Mutating a nanobody against a Tenacibaculum YcxB-like protein

The target was a YcxB-like protein domain-containing protein from Tenacibaculum.

Target sequence, possibly a single domain of the protein: MEASLKSKKYCIISSERNSYQLDLGHKTIELTFCQLLVLRKKIKYYTSFDKLEKLLNGDNYVLIFLADKSHLLYLDIPHLIELKDLIESIFI

Starting nanobody, numbered sequentially along the chain: QVQLVESGGGLVQAGGSLRLSCAASGSVDSIVLTGWYRQAPGKERELVAAITFSSGTTYYADSVKGRFTISRDNAKNTVYLQMNSLKPEDTAVYYCAAYSDRPNSKYWGQGTQVTVSS

The predicted pose of the binder on its target:
Amino acid sequence: MEASLKSKKYCIISSERNSYQLDLGHKTIELTFCQLLVLRKKIKYYTSFDKLEKLLNGDNYVLIFLADKSHLLYLDIPHLIELKDLIESIFI
Amino acid sequence: QVQLVESGGGLVQAGGSLRLSCAASGSVDSIVLTGWYRQAPGKERELVAAITFSSGTTYYADSVKGRFTISRDNAKNTVYLQMNSLKPEDTAVYYCAAYSDRPNSKYWGQGTQVTVSS
């Protein structure tokens, strides 16, 4: 049985092989568990208060490489927050 | 389009409390995050607190942790900032801002003055 976690725009689907499919609507990125942990760490970094404050006063987006630099994400602030919430829900 | 109206500012003695309100109207279903900012004279505008609408996760500046609480009332489309143990350095114009995902836009209120006397 696959487990599916959803936010308003994004979802993550886990499979029986311990892989994760991150569905961003316009594309789907397959991540190993280790790559998911790397993404989680990057998201935590960019959603710390000091980084959010700078983003909100500056360009209002971040660029994040994932899956060993095979994918580049452009995330504006609402999507960055939604992705953080989605990923953290996996580790509750 | 989203319109935001702040209220609840005023003059208060140090140690006192105020509750700010940010009432949203218009395309409120598109709001994904609301934040309170403040700007003191001669300083850059700074984020004070934020709340996400999907999970209710809250964020606070270190300078206000334990004193300020952000919350929301979805029935009234209103976000609150409860400010306790106020200090003169909290004196500023407080703005609410909402971030919409449709289109991806930031909306600001006109601001409400908070003045904390020593």
């Amino acid at each position: 049985m696959e487990a599916s976690l959803k936010s308003k725009k994004y979802c993550i689907i886990s499979s029986e092989r311990n892989s994760y499919q991150l569905d961003l609507g316009h594309k789907t990125i397959e991540l190993t568990f280790c790559q998911l942990l790397v993404l989680r760490k990057k998201i935590k970094y960019y959603t710390s208060f000091d980084k959010l404050e700078k983003l909100l006063n500056g360009d209002n987006y971040v660029l994040i490489f994932l899956a060993d630099k095979s994918h580049l994400l452009y995330l504006d602030i609402p999507h960055l927050i939604e992705l953080k919430d989605l990923i953290e829900s996996i580790f509750i | 389009q989203v319109q935001l109206v702040e209220s609840g500012g005023g003059l208060v003695q140090a140690g006192g409390s105020l509750r700010l309100s940010c009432a949203a109207s218009g395309s409120v279903d598109s709001i994904v995050l609301t934040g309170w900012y403040r700007q003191a004279p001669g300083k850059e505008r700074e984020l004070v607190a934020a709340i996400t609408f999907s999970s209710g996760t809250t964020y606070y500046a270190d300078s206000v942790k334990g004193r300020f609480t952000i919350s929301r009332d979805n029935a009234k489309n209103t976000v609150y900032l409860q400010m306790n143990s106020l200090k003169p350095e909290d004196t500023a114009v407080y703005y609410c801002a909402a971030y919409s995902d449709r289109p991806n836009s930031k909306y600001w209120g006109q601001g409400t003055q908070v003045t904390v006397s020593s």

All structures and binding outcomes described here came from computation, not from experiment.

The first mutant, V32K+L33F, ranked about the same as the starting nanobody. In CDR1, V32 had rested against target P78 and L33 against target I81. Lysine added a charge and phenylalanine added bulk beside these nonpolar residues, but the mutant could not be placed reliably on the target, so their contacts were unknown. The starting design remained the parent sequence.

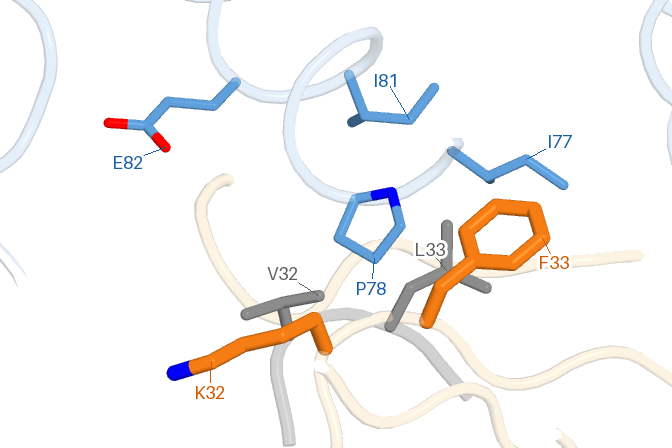
V32K+L33F near target P78 and I81, with old side chains in gray, new ones in orange and target residues in blue. The close-ups each come from a single predicted structure, whose polar contacts are dashed; the description keeps to bonds found in a majority of the models.

L33Y reduced predicted binding. The leucine had made a hydrophobic contact with target I81, and no dependable binding geometry emerged for the tyrosine mutant. A large ring tipped with a polar hydroxyl may have been a poor match for this nonpolar patch. Leucine was kept.

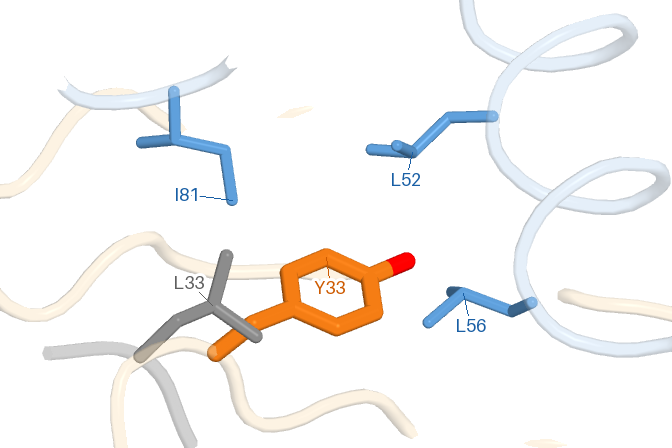
L33Y beside target L52, L56 and I81.

The double mutant I31V+Y59G ranked worse. I31, in CDR1, had no consistent contact with the target, whereas Y59, in CDR2, lay against target L52 and hydrogen-bonded to target K84. Glycine has no side chain to do either job, making it the likelier cause, although the mutations were not separated and the modelled complex was uncertain. Neither was retained.

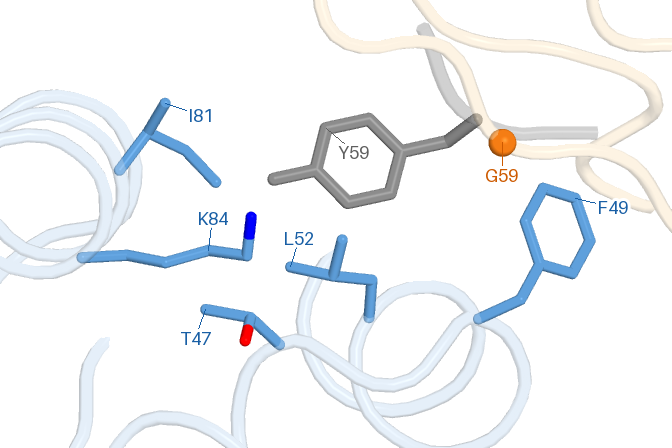
Y59G with target F49, L52 and K84 nearby.

With S100F, predicted binding improved. This CDR3 position only grazed target P78, whether it held serine or phenylalanine, so direct contact did not explain the gain. Elsewhere, binder V32 picked up a contact with target I81, hinting that the larger residue helped indirectly by adjusting how the loops sat. This mutant became the parent sequence.

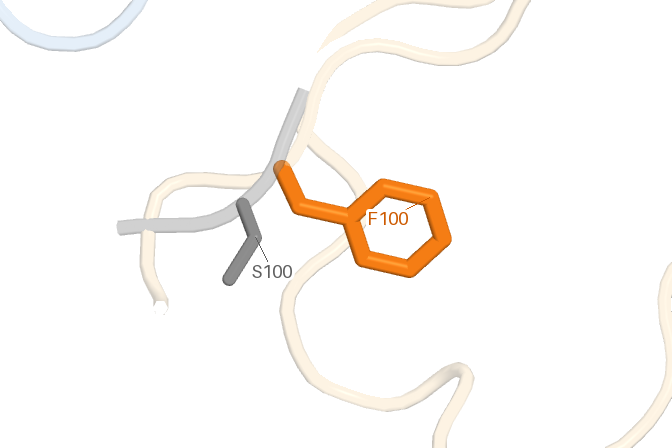
S100F, with no target residue close enough to be drawn.

S54T+Y59H ranked far worse than the new parent sequence. In CDR2, S54 had hydrogen-bonded to target D85, while Y59 touched target F49 and L52 and hydrogen-bonded to target K84. Threonine keeps a hydroxyl but adds a branch, and histidine is shorter and more polar than tyrosine. Either could have disturbed the fit, and the mutant's placement was too uncertain to tell which. Both were discarded.

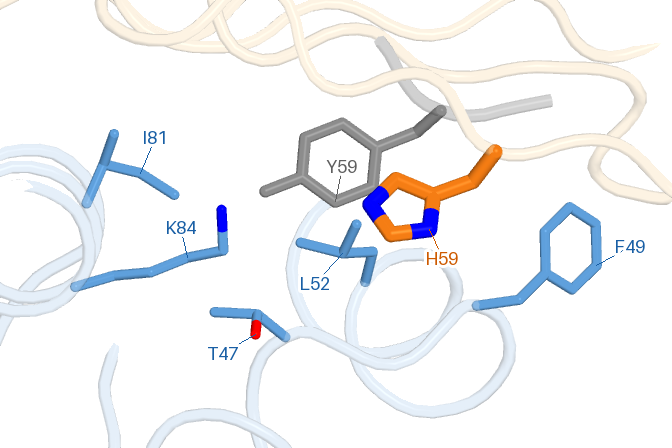
Y59H near target F49, L52 and K84.

Predicted binding fell sharply with L33Q+F100Y, which was also set aside. Glutamine put a polar amide where L33 had met target I81, and tyrosine added a hydroxyl to a residue that had scarcely reached target P78. Losing the hydrophobic partner for I81 was a plausible cause, but the mutations came together and gave no trustworthy structure.

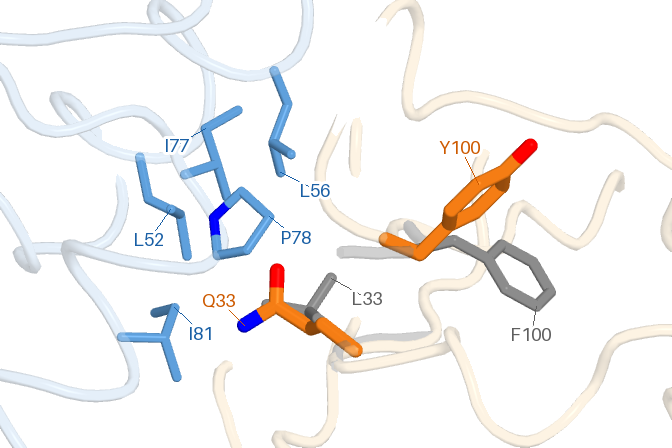
L33Q+F100Y laid onto the parent's pose, near target L56, P78 and I81.

N104A, in CDR3, ranked worse and was not kept. N104 had hydrogen-bonded to target D76 in the starting design, but it had no steady target contact in the current parent sequence, and the alanine mutant's orientation was unresolved. The contacts therefore offered no clear explanation.

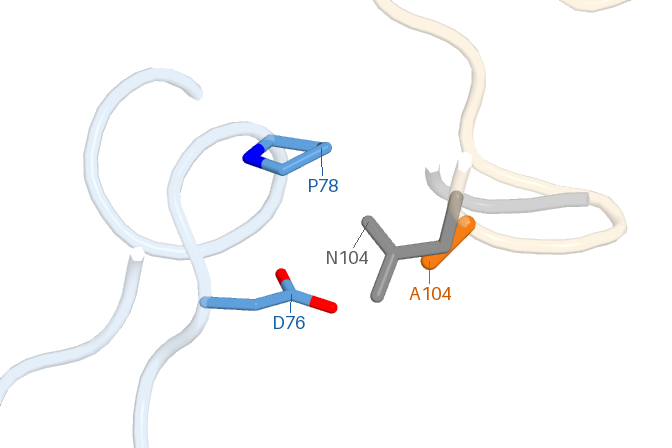
N104A close to target D76 and P78.

Y59F reduced predicted binding. Phenylalanine retained the ring that had lain against target F49 and L52 but lacked the hydroxyl that bonded to target K84. That hydrogen bond may have mattered in this particular parent sequence, though the mutant's own contacts could not be established. The parent sequence was unchanged.

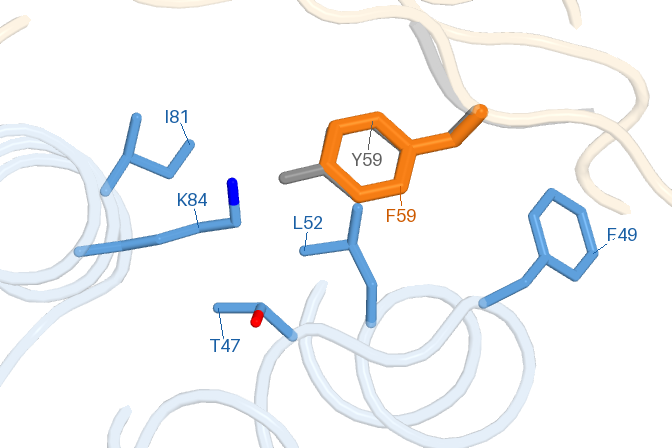
Y59F among target T47, F49, L52 and K84.

The single mutation K106V ranked far worse. K106, in CDR3, had donated a hydrogen bond to the backbone of target L56. A short, nonpolar valine side chain cannot make that bond, which suggested that the lysine helped anchor the loop. No reliable complex was obtained with valine, and lysine stayed.

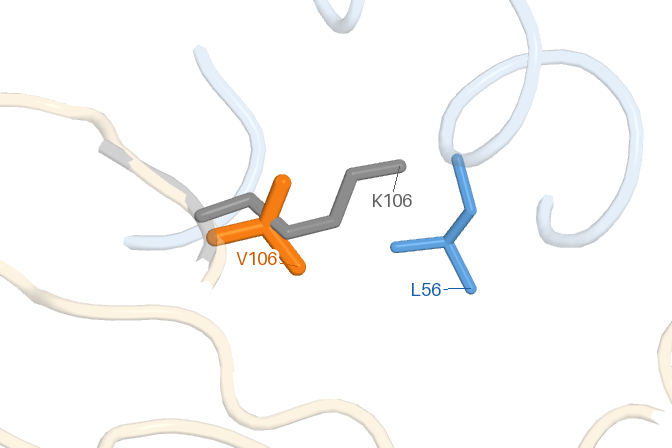
K106V beside target L56.

For V32L+L33K+T52R, predicted binding was greatly reduced. All the replaced residues, V32 and L33 in CDR1 and T52 in CDR2, had touched target I81, and V32 had also reached target P78. Long, charged side chains probably suited this hydrophobic spot poorly, and leucine may have added crowding. Without a dependable model, no single mutation could be blamed, and none was carried forward.

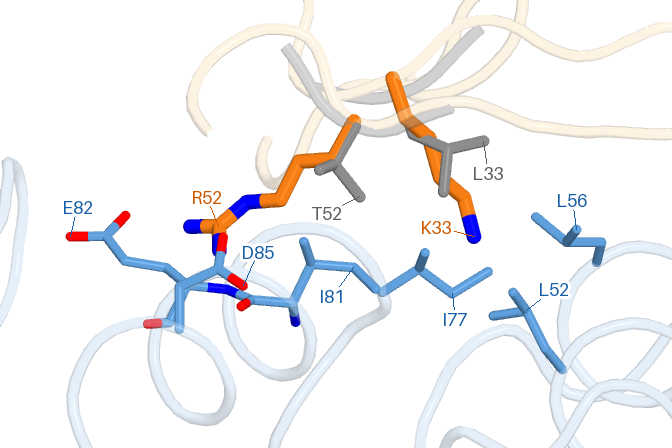
L33K and T52R laid onto the parent's pose, around target L56, I81 and D85.

Y99L ranked better. The CDR3 tyrosine had contacted target L56 and I77, while the leucine settled against target I77 and P78. A smaller, wholly nonpolar side chain appeared to fit this surface well. The gain came even though framework L47 lost its contact with target L56 and binder S54 lost its hydrogen bond to target D85. Y99L joined S100F in the parent sequence.

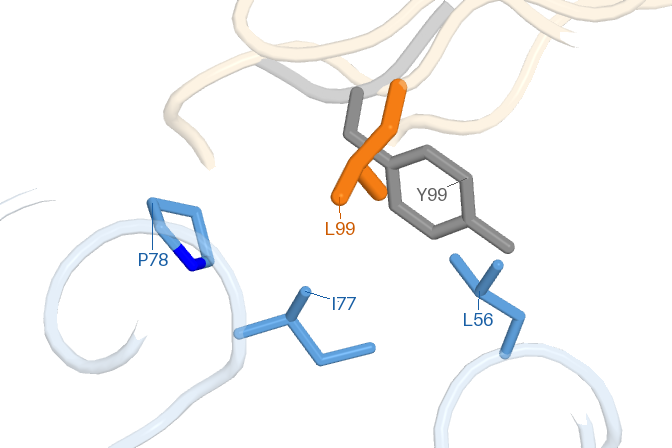
Y99L against target L56, I77 and P78.

D29Q+D101Q caused a large drop in predicted binding. D29, in CDR1, had only brushed target K8, and Q29 made no lasting contact. D101, in CDR3, had formed a salt bridge with target K9 and leaned on target P78, whereas Q101 hydrogen-bonded to target E82 instead. Removing negative charge near the target's lysines was a likely cost, with the salt bridge the most visible loss, though neither mutation was tested alone. Both aspartates stayed.

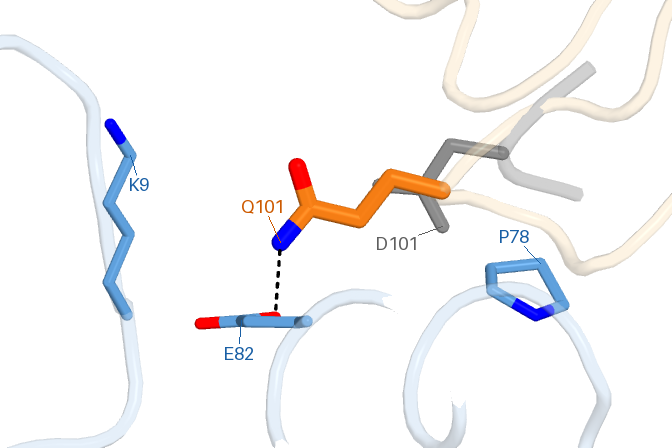
D101Q with target K9, P78 and E82.

The triple mutant S55L+Y59F+F100L ranked better and became the parent sequence. In CDR2, S55 had simply hydrogen-bonded to target D85. L55 bonded to D85 through its backbone and spread its side chain across target D85, E88, S89 and I92. F59 gave up the hydrogen bond to target K84 but lay against that residue and target T47 and L52, while L100, like the phenylalanine before it, hardly met target P78. Elsewhere, binder D29 gained a backbone hydrogen bond with target K8, V32 reached target E82, and T52 hydrogen-bonded to target D85.

The broader coverage by L55 was an appealing explanation, but it was never isolated. Y59F had ranked worse on its own in an earlier parent, so its cost was either outweighed here or dependent on the surrounding sequence.

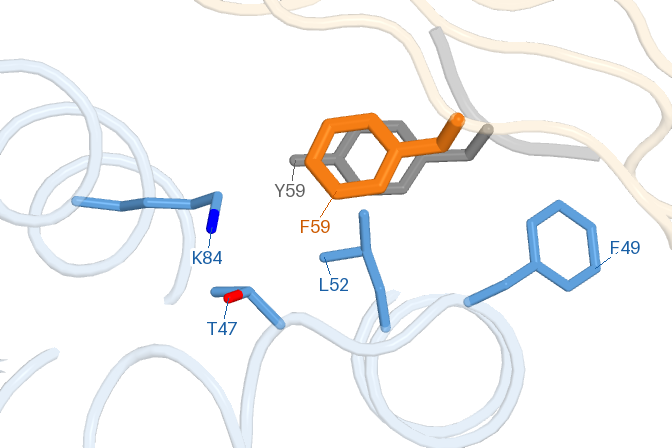
Y59F alongside target T47, F49, L52 and K84.

S54F+S105R improved predicted binding. S54 had touched target D85 and hydrogen-bonded to target E82, and F54 traded that bond for a nonpolar contact with target L86 while staying against D85. Position 105, in CDR3, had no steady target contact as serine or arginine. Binder D101 and N104 both gained contact with target P78, D101 lost a backbone hydrogen bond with target K9, and N104 switched its hydrogen bond from target D59 to target D76. The ring's added packing could have driven the gain, but an indirect effect of arginine could not be excluded. Both mutations entered the parent sequence.

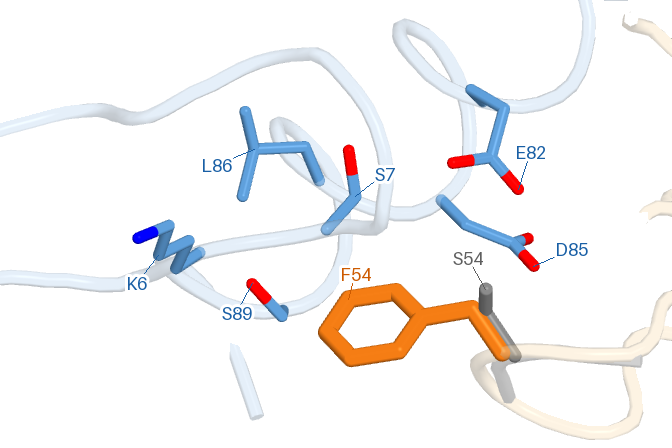
S54F near target E82, D85 and L86.

L55Y ranked far worse. Tyrosine preserved the backbone hydrogen bond to target D85 and still touched D85 and target S89, but it reached target L86 in place of E88 and I92. Binder F54 gained a backbone hydrogen bond to D85 yet lost its packing against D85 and L86, and binder T52 came away from target I81. The bulky ring seemed to displace its neighbor and unsettle CDR2, so leucine was retained.

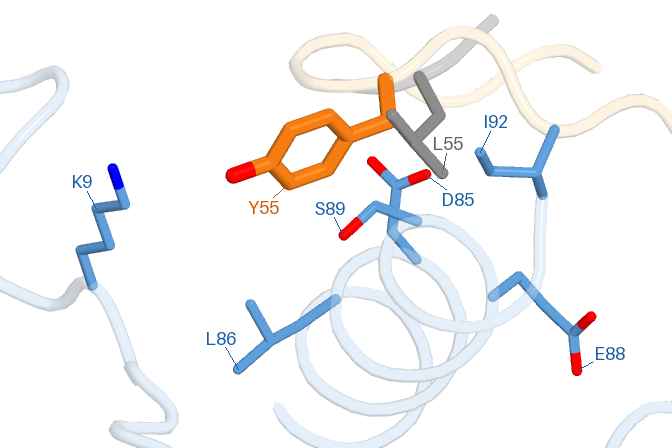
L55Y among target D85, L86, E88, S89 and I92.

Predicted binding was much reduced by L33Y+F54Q+L55F. L33 had bridged target L56 and I81, F54 had covered target D85 and L86, and L55 had extended from D85 to target I92. The mutant repeated a tyrosine that had ranked worse alone, made position 54 polar and again put a ring at position 55. Each could have contributed, but its binding mode remained undetermined. The parent sequence stood.

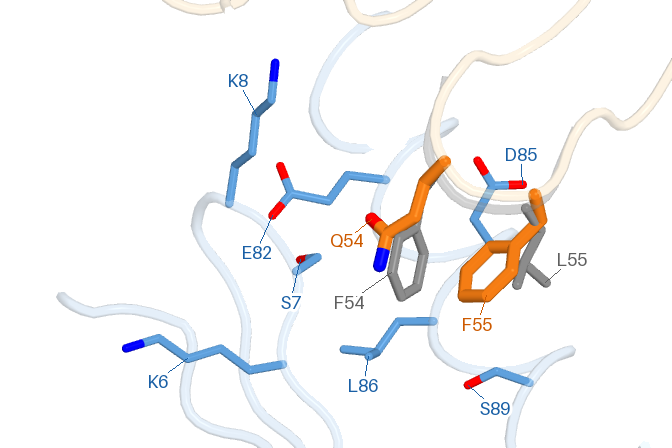
F54Q and L55F near target D85, L86 and S89.

N104F ranked worse and was rejected. In this parent sequence, N104 hydrogen-bonded to target D76 and rested on target P78. Phenylalanine touched a wider area, spanning target N60, D76, I77 and P78, but could not supply the hydrogen bond. The extra contact apparently did not make up for leaving a charged aspartate against a nonpolar ring.

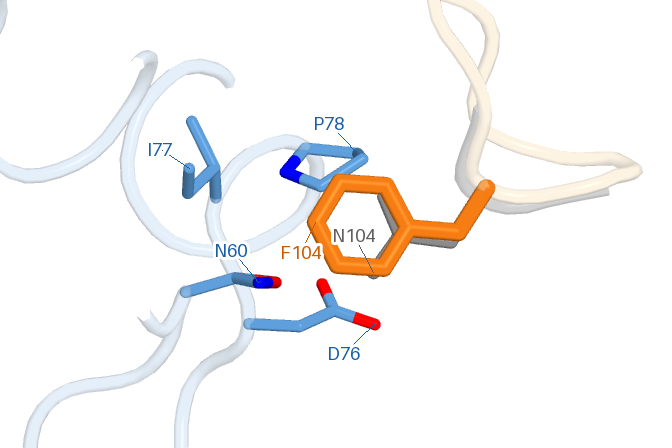
N104F next to target N60, D76, I77 and P78.

The best design overall carried S54F+S55L+Y59F+Y99L+S100L+S105R. It ranked far better than the starting nanobody, and its interface was predicted with confidence.

Final sequence: QVQLVESGGGLVQAGGSLRLSCAASGSVDSIVLTGWYRQAPGKERELVAAITFFLGTTFYADSVKGRFTISRDNAKNTVYLQMNSLKPEDTAVYYCAALLDRPNRKYWGQGTQVTVSS

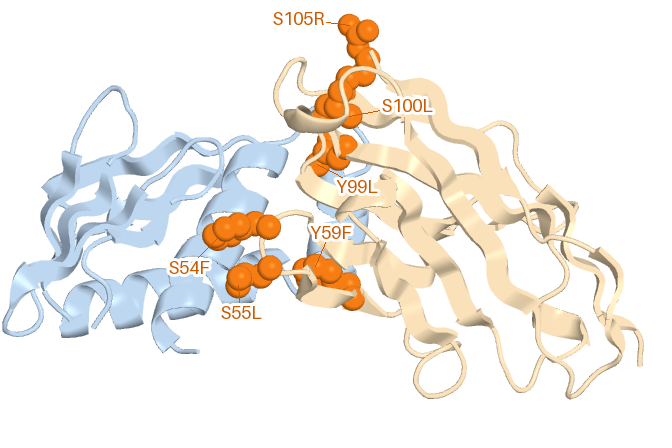
The whole final complex, with the target in pale blue, the binder in pale orange and the side chains that differ from the start as orange spheres.

For this target, the predictions favored well-sized nonpolar side chains over the helical surface formed by target L56, I77, P78 and I81. Binder V32, L33 and L99 covered it, with leucine preferred to tyrosine at both 33 and 99. In CDR2, the best combination paired an aromatic F54 against target L86 with an aliphatic L55 reaching target I92, while T52, T57 and the backbone of L55 supplied hydrogen bonds to target D85. An aromatic residue at binder position 59 covered target L52 and K84, with phenylalanine favored only in company with other mutations. Framework L47 and A61 met target F49.

Around this core, the predictions favored keeping polar partners: binder N104 for target D76, K106 for the backbone of target L56, and aspartates at 29 and 101 near target K8 and K9, although the D101 salt bridge did not persist in the final model. Binder positions 100 and 105 made little or no direct contact, so no clear side-chain rule emerged for them. The changes to avoid, by these predictions, were polar or charged residues at binder position 33, tyrosine at 55, loss of the ring at 59, and nonpolar replacements for N104 or K106.